Target, the LPS-assembly lipoprotein LptE from Pasteurellaceae: MMHKLKYIFALSATLLLSSCGFHFANDQLSQKLFKEVKLSSGDKYSDIAIAMRKELRTHGVTLVEEGNVPTLKLNGSTSSDEVVSVFKQGREAESLLSLSVSASLQMPDKKQYPIEVQVSRTFFDNSRAALAKNAEQQLIRNDMYKQAAQQILIKMISIQQQY

Starting design, an 88-residue helical minibinder: SLLLRIRQMAFVGKVLIQLQERSEDKERKKRKLEAMKRRLKKMRRLEREVRRNSRHMSRRLRRALRAFVKFIKKFEKFIKKVEKELAA

Computed backbone of the complex, before any changes:
Amino acid sequence: MMHKLKYIFALSATLLLSSCGFHFANDQLSQKLFKEVKLSSGDKYSDIAIAMRKELRTHGVTLVEEGNVPTLKLNGSTSSDEVVSVFKQGREAESLLSLSVSASLQMPDKKQYPIEVQVSRTFFDNSRAALAKNAEQQLIRNDMYKQAAQQILIKMISIQQQY
Amino acid sequence: SLLLRIRQMAFVGKVLIQLQERSEDKERKKRKLEAMKRRLKKMRRLEREVRRNSRHMSRRLRRALRAFVKFIKKFEKFIKKVEKELAA
């Protein structure tokens, strides 16, 4: 009886420690595993390219133009805005904002790994002023691109850990 | 970019199903059902657009189209299930 309780407690504590360590290790691993990366994008000024450069810099990754280093290629993105409910004769609406990003990571051994990420947000619009609505939507879209860039970096780390 | 458009279309469909399943009452379910019906029309339109390009379709796009057609059928069945539940 007592030995089984000790094992159950020890297992629970191990699971908790592993979860915390995993989150911390991902941040440090990005700095160690990807010192230098080439970033390839058809549009350097696209929202995803801007967000990706910012996320890489935030995690200590240096962007370079040359060298035998991993290459992250941003293949494209697409977004949609779907009105999912309308209330009060059109004065209020619930919308679904969605973003898909396609990328690939080419490692120095020339192997390529596809990276696909998808982000969504729901957003309730009850503003009568168009400027307030546009500003709120832009903040949400910016956060969605940041989250997509974070997901891409997590997938890059996962790929590198297989080496 | 037809692959990315297919993936986005399916992703939106999956999220709409989740929103429908989390809806608490019949009136919210009715409103979301209308959005799902509009999305189904867009899915069918994209399917037709991809099929028009079928002569030079890559293996990846053909595979994605087959998976998309299966998802459209699942999505349509889900709409019909919700319609039946709301009529009861």
């Amino acid at each position: 009886m007592m030995h089984k309780l000790k094992y159950i407690f020890a297992l629970s504590a191990t699971l908790l420690l592993s979860s915390c360590g995993f989150h911390f290790a991902n941040d440090q691993l990005s700095q160690k595993l990807f010192k230098e990366v080439k970033l390839s994008s058809g549009d350097k000024y696209s929202d995803i390219a801007i967000a990706m450069r910012k996320e890489l810099r935030t995690h200590g990754v240096t962007l370079v133009e040359e060298g035998n280093v991993p290459t992250l290629k941003l293949n494209g993105s697409t977004s949609s805005d779907e009105v999912v409910s309308v209330f009060k004769q059109g004065r209020e609406a619930e919308s679904l904002l969605s973003l898909s990003v396609s990328a690939s990571l080419q490692m120095p051994d020339k192997k390529q790994y596809p990276i696909e990420v998808q982000v969504s947000r729901t957003f309730f619009d009850n503003s009568r002023a168009a400027l307030a609505k546009n500003a709120e939507q832009q903040l949400i879209r910016n956060d969605m691109y940041k989250q997509a860039a974070q997901q891409i970096l997590i997938k890059m780390i996962s790929i590198q850990q297989q080496y | 970019s037809l692959l990315l458009r297919i993936r986005q279309m399916a992703f939106v469909g999956k999220v709409l199903i989740q929103l429908q399943e989390r809806s608490e009452d019949k009136e919210r379910k009715k409103r979301k059902l209308e959005a799902m019906k509009r999305r189904l029309k867009k899915m069918r339109r994209l399917e037709r657009e991809v099929r028009r390009n079928s002569r030079h379709m890559s293996r990846r796009l053909r595979r994605a189209l087959r998976a998309f057609v299966k998802f459209i059928k699942k999505f349509e069945k889900f709409i019909k299930k919700v319609e039946k539940e709301l009529a009861a």

The site lay on the β-strands of LptE, across a surface rich in serine and threonine that also carried the hydrophobic V84, F87 and L96 and the acidic E82, E94 and E116. Helix 1 of the binder, from L4 to L19, crossed the strands from target G76 and T78 toward L96 and T122. Helix 2, from R31 to K42, followed the target segment from E82 to F87 and also reached E94.

Every structure and binding outcome described here was computed, and none was measured. Each variant carried one change to the binder and was compared with the incumbent, the best design up to that point.

The predicted consequence of K74E was essentially preserved binding. Position 74 lay on helix 3 of the binder, and neither the lysine nor the glutamate made a lasting contact with LptE. The charge reversal was probably tolerated because it fell outside the interface. The starting design remained the incumbent.

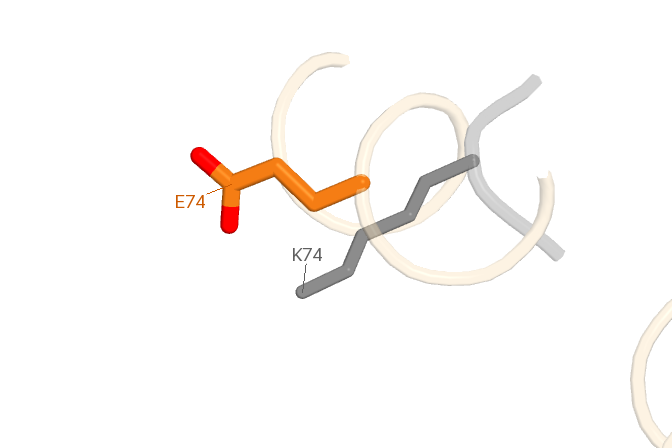
K74E is shown with the old side chain in gray and the new one in orange; target residues are blue in these close-ups, but none is near enough to be drawn here. Here and below, any dashes link polar atoms that lie close in one sampled model; a bond that most other predictions lack is treated as absent in the text.

For the F11I variant, the predicted affinity declined sharply. F11, on helix 1, had rested its ring against target S98, Q118, V119 and S120. With isoleucine, the binder could not be placed reliably on the target, so no new contacts could be read. Isoleucine is hydrophobic but shorter and branched near the backbone, and it probably could not cover the patch as a flat ring did. The change was dropped.

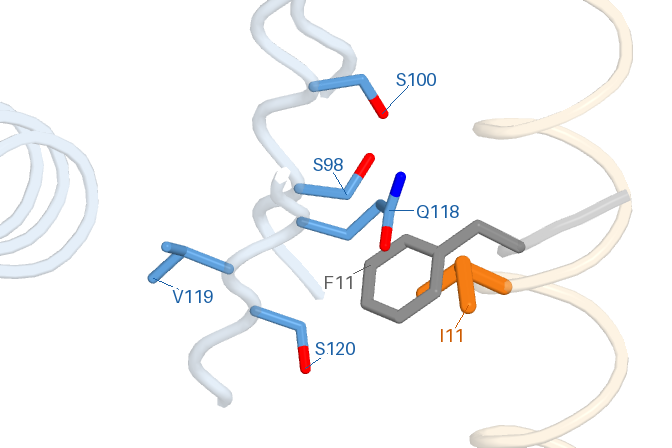
F11I is shown with target S98, S100, Q118, V119 and S120.

Swapping in R31Q gave what was predicted to be a stronger binder. R31, on helix 2, had lain against target S85 and F87 without forming a salt bridge. The glutamine contacted S85 and V86 and made a hydrogen bond to the backbone of V86. Nearby, binder R28 took over the contact with F87, while binder K32 gained a contact with target V84 and a hydrogen bond to S85. An amide is well suited to pairing with exposed backbone groups on a strand, and the shorter side chain may also have let its neighbours settle against the target. The R31Q design became the incumbent.

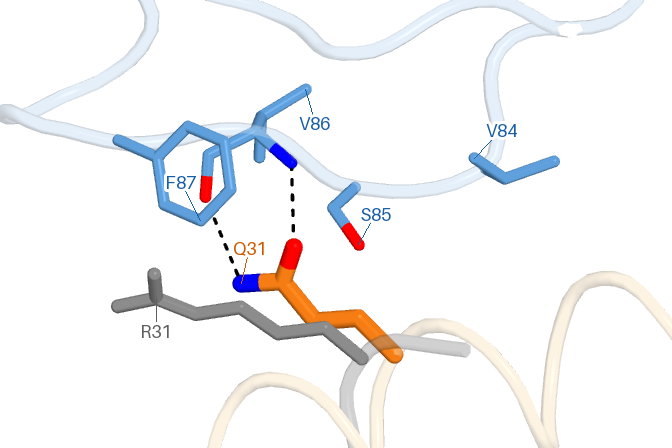
R31Q is shown with target V84, S85, V86 and F87.

After Q8K, the modelled interface was plausibly much less stable. Q8, on helix 1, had touched target T78 and S100 and formed hydrogen bonds to the side chains of S80 and S100 and the backbone of S98 and S100. The lysine variant yielded no dependable binding mode. Glutamine can both donate and accept hydrogen bonds, whereas lysine only donates, and its charge would probably have been poorly compensated among these neutral residues. Q8 was retained.

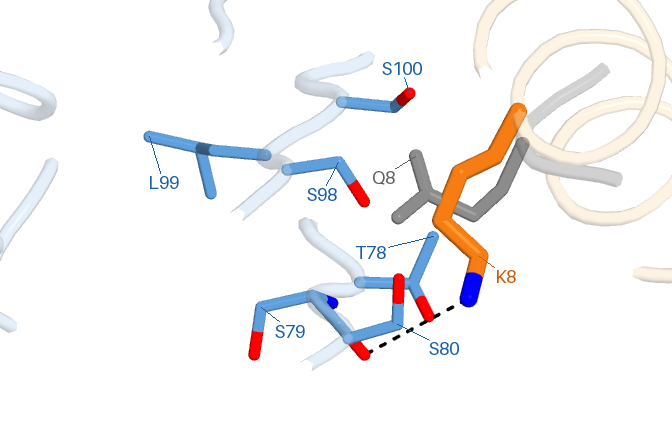
Q8K is shown with target T78, S79, S80, S98, L99 and S100.

L4Y was flagged for a possible large loss of affinity in the predictions. L4, near the start of helix 1, had nestled against target G76, S77, T78 and S100, where the glycine and its small neighbours let a side chain approach the strands closely. With tyrosine, the position of the binder became uncertain. The longer, rigid side chain may not have fitted at the spacing that leucine allowed between helix and strands. The incumbent was unchanged.

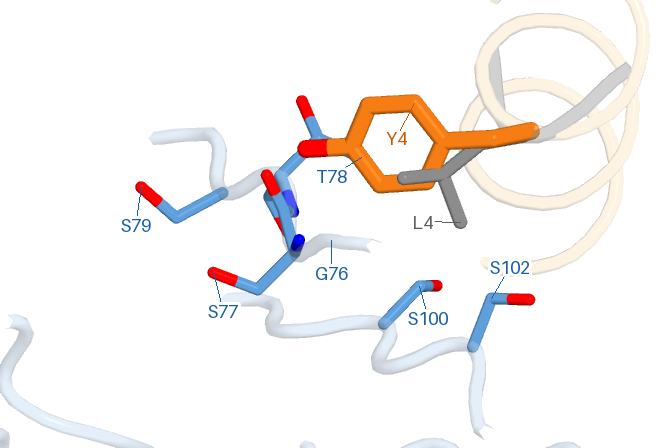
L4Y, laid onto the pose of the earlier design, is shown with target G76, S77, T78, S79, S100 and S102.

With R39K, the binder was expected to engage the target about as readily as before. R39, on helix 2, had formed a salt bridge with target E82. The lysine kept that bridge and also lay against the glutamate, suggesting that either long basic side chain could serve here. With no clear advantage, the change was not carried forward.

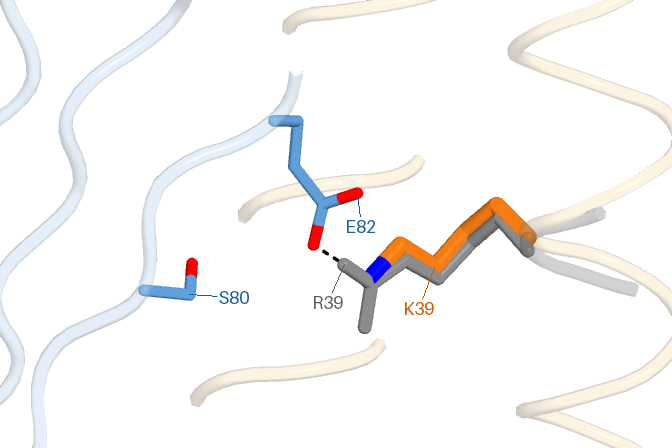
R39K is shown with target S80 and E82.

L4F resulted in greatly weakened binding in the prediction. The phenylalanine kept the contact with target S100 but left G76, S77 and T78 for V101, S102 and E116. Other parts of helix 1 loosened: binder R7 no longer lay against E116, and binder Q8 lost its hydrogen bonds to S80 and the backbone of S98. Since phenylalanine lacks a hydroxyl, the result pointed to the bulk and shape of the ring as the likely problem with both aromatic residues. L4 was kept.

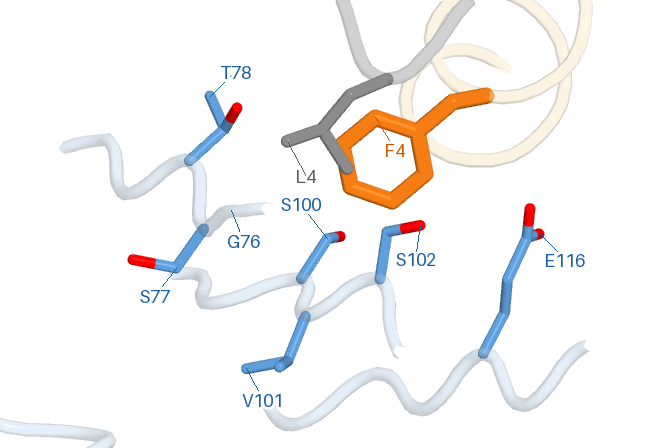
L4F is shown with target G76, S77, T78, S100, V101, S102 and E116.

For the A35T variant, the computed affinity declined. A35, on helix 2, had set its methyl group against target V84. Threonine maintained that contact, and binder L19 also reached V84, but the hydrogen bonds from binder K32 to target S85 and from binder R38 to the backbone of target V83 disappeared. These residues flank position 35 by one helical turn on either side, so the added bulk may have nudged the helix away from the strand. The change was not adopted.

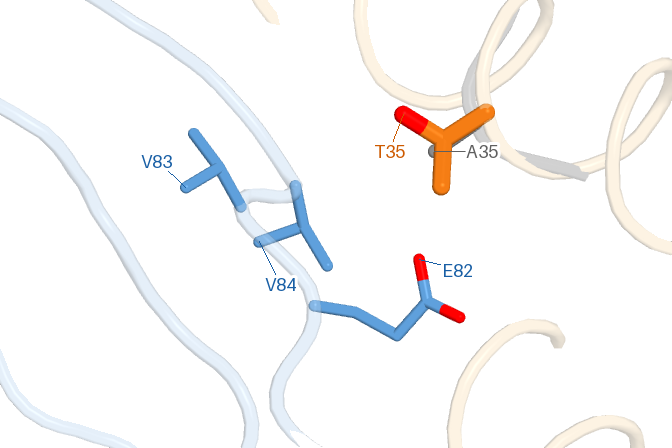
A35T is shown with target E82, V83 and V84.

Substituting Q8W left the design a far weaker predicted binder. No reliable arrangement of the complex emerged to replace the one in which glutamine had bonded to target S80, S98 and S100. Tryptophan offers a single hydrogen-bond donor on a large double ring, and it was probably both too bulky and too poor a polar partner for this serine cluster. The incumbent kept Q8.

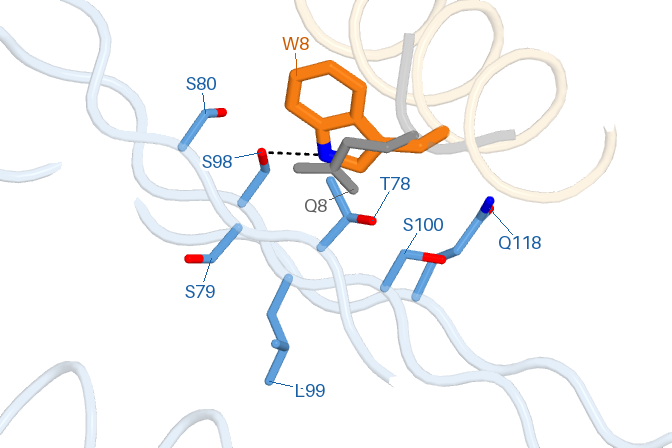
Q8W is shown with target T78, S79, S80, S98, L99, S100 and Q118.

The computed interface after A35W was plausibly less stable. The tryptophan touched target V83 as well as V84, binder L16 gained a contact with V84, and binder R60 formed a salt bridge with target E116. However, the K32 bond to S85 and the R38 bond to the V83 backbone were lost, just as with threonine. The added contacts apparently did not make up for a disturbed fit of helix 2, and A35 stayed.

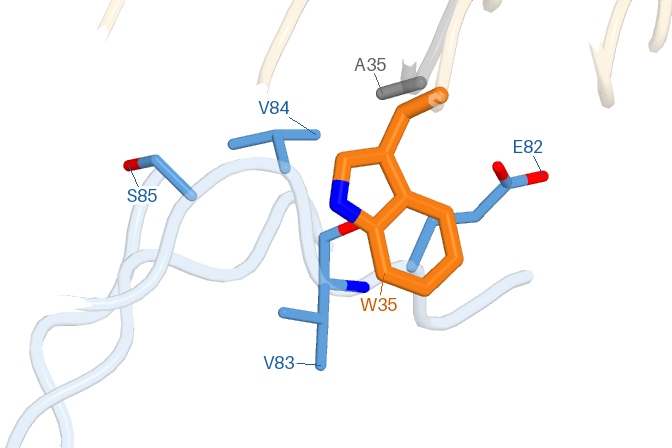
A35W is shown with target E82, V83, V84 and S85.

For R39E, the prediction flagged a possible severe loss of affinity. The change put an acid at the position that had formed a salt bridge with target E82, and the binder no longer had a well-defined placement. Loss of the bridge and repulsion between the carboxylates were the likely causes. Taken with the tolerance of lysine, this suggested that the sign of the charge mattered more than the particular basic residue. R39 was retained.

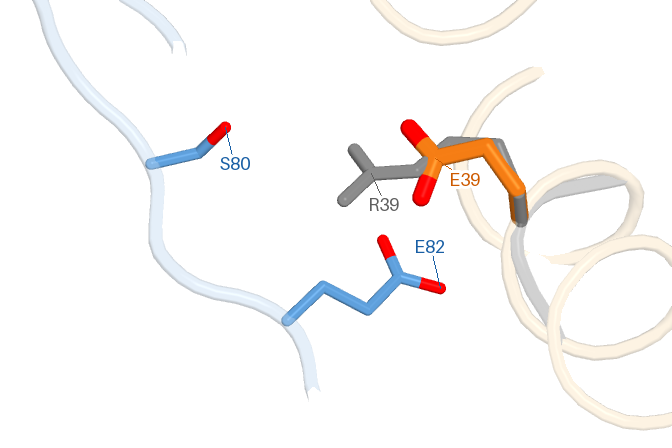
R39E, laid onto the pose of the earlier design, is shown with target S80 and E82.

Carrying F11V, the binder was predicted to bind much less readily. Of the target residues that phenylalanine had covered, valine reached only Q118, leaving S98, V119 and S120. Helix 1 appeared to shift: binder L4 picked up target V101 and S102, and binder Q8 bonded to the T78 backbone while losing its bonds to S80 and the S100 backbone. The backbone hydrogen bond from binder R7 to Q118 was also lost. As with isoleucine, a short branched side chain seemed unable to seat the helix as the ring had, and the variant was discarded.

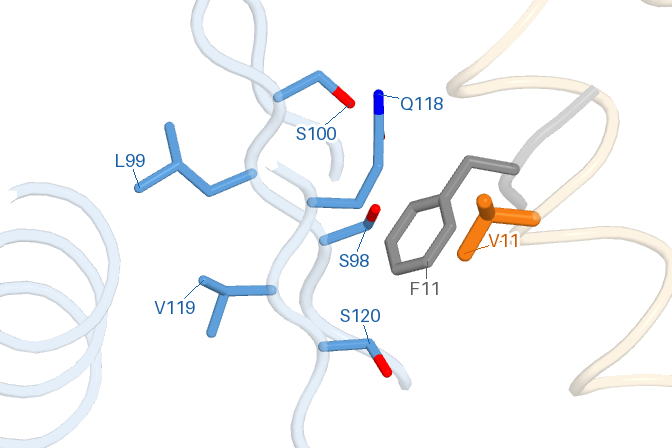
F11V is shown with target S98, L99, S100, Q118, V119 and S120.

The consequence of A35N, as modelled, was weakened binding. Asparagine kept the contact with target V84 and added a hydrogen bond to E82. Binder K32 now rested against target S85 but lost its hydrogen bond to it, and binder R38 again lost its bond to the V83 backbone. Branched, aromatic and amide side chains had thus all cost the same flanking bonds, implicating size more than chemistry. Alanine was kept.

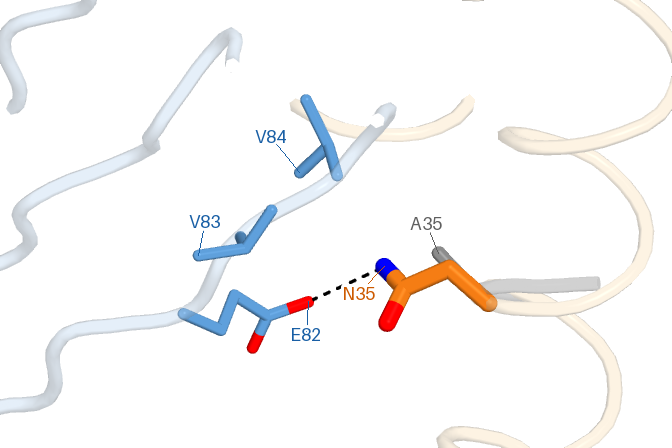
A35N is shown with target E82, V83 and V84.

For the F11Y variant, the predicted affinity improved. Tyrosine preserved the ring contacts with target S98, Q118, V119 and S120 and added hydrogen bonds to both the side chain and the backbone of S120. The gain was most simply explained by the added hydroxyl finding polar partners while the ring, absent from the isoleucine and valine variants, stayed in place. The R31Q/F11Y design became the incumbent.

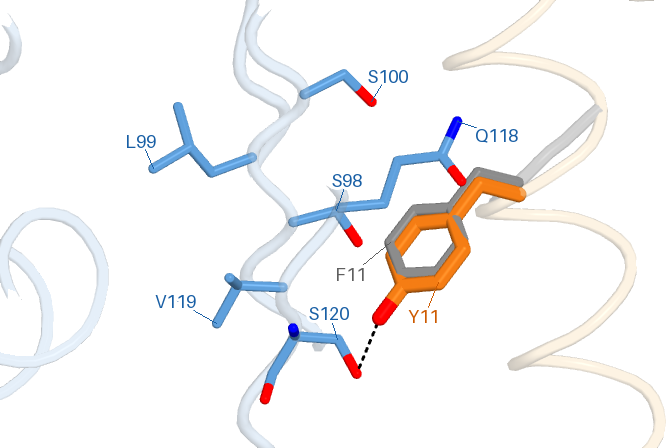
F11Y is shown with target S98, L99, S100, Q118, V119 and S120.

Swapping in Q8H made the design a stronger binder in the prediction. Histidine kept the contacts with target T78, S98 and S100, extended them to S79 and L99, and retained the hydrogen bonds to the S80 and S100 side chains. The bonds from position 8 to the backbone of S98 and S100 were lost, as were binder R7's backbone bond to Q118 and binder Y11's contact with S98. The broader fit presumably outweighed these losses. Unlike lysine or tryptophan, histidine is compact and can both donate and accept hydrogen bonds, which may explain why it suited the serine cluster. The change was carried forward.

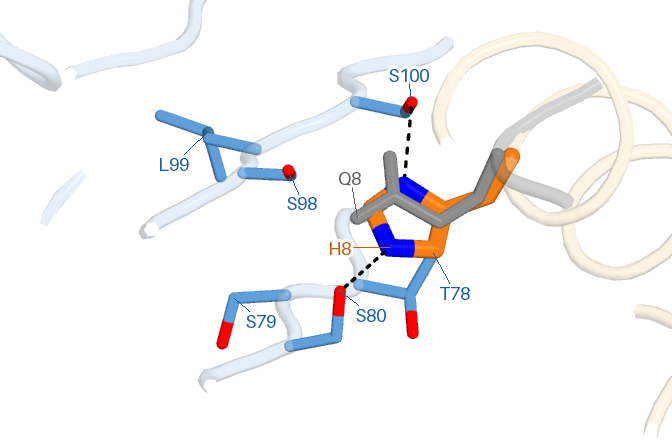
Q8H is shown with target T78, S79, S80, S98, L99 and S100.

The best design overall was Q8H/F11Y/R31Q. Its interface was modelled with confidence, and it was predicted to bind far better than the starting design.

Final design: SLLLRIRHMAYVGKVLIQLQERSEDKERKKQKLEAMKRRLKKMRRLEREVRRNSRHMSRRLRRALRAFVKFIKKFEKFIKKVEKELAA

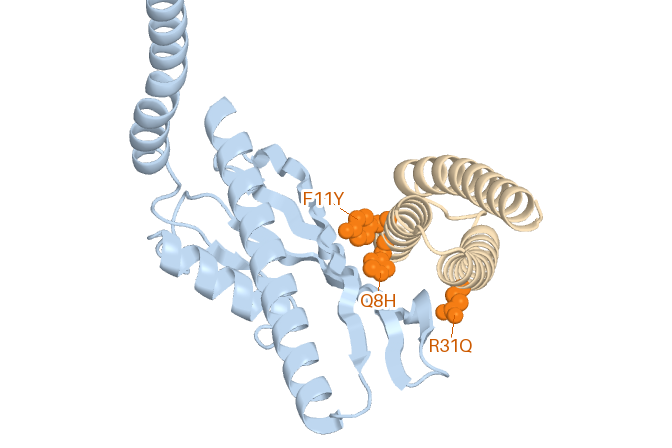
The whole final complex is shown with the target in pale blue, the binder in pale orange and the side chains that differ from the start as orange spheres.

Overall, the predictions favored side chains that fitted closely against the LptE strands and paired with their hydroxyl and backbone groups. On binder helix 1, this meant leucine at position 4 beside target G76 and T78, a compact donor and acceptor at position 8 for S80 and S100, and an aromatic ring at position 11 over Q118 to S120. Histidine and tyrosine were the best residues tested at positions 8 and 11. Binder R7 paired with target E116, and V15, L16 and L19 covered target L96, although these positions were not varied.

On binder helix 2, the predictions favored glutamine at position 31 for the target V86 backbone, arginine or lysine at position 39 for E82, and alanine at position 35 against V84, which appeared to leave room for K32 and R38 to bond to the strand. They disfavored aromatic rings at position 4, lysine or tryptophan at 8, short branched residues at 11, larger side chains at 35 and an acid at 39.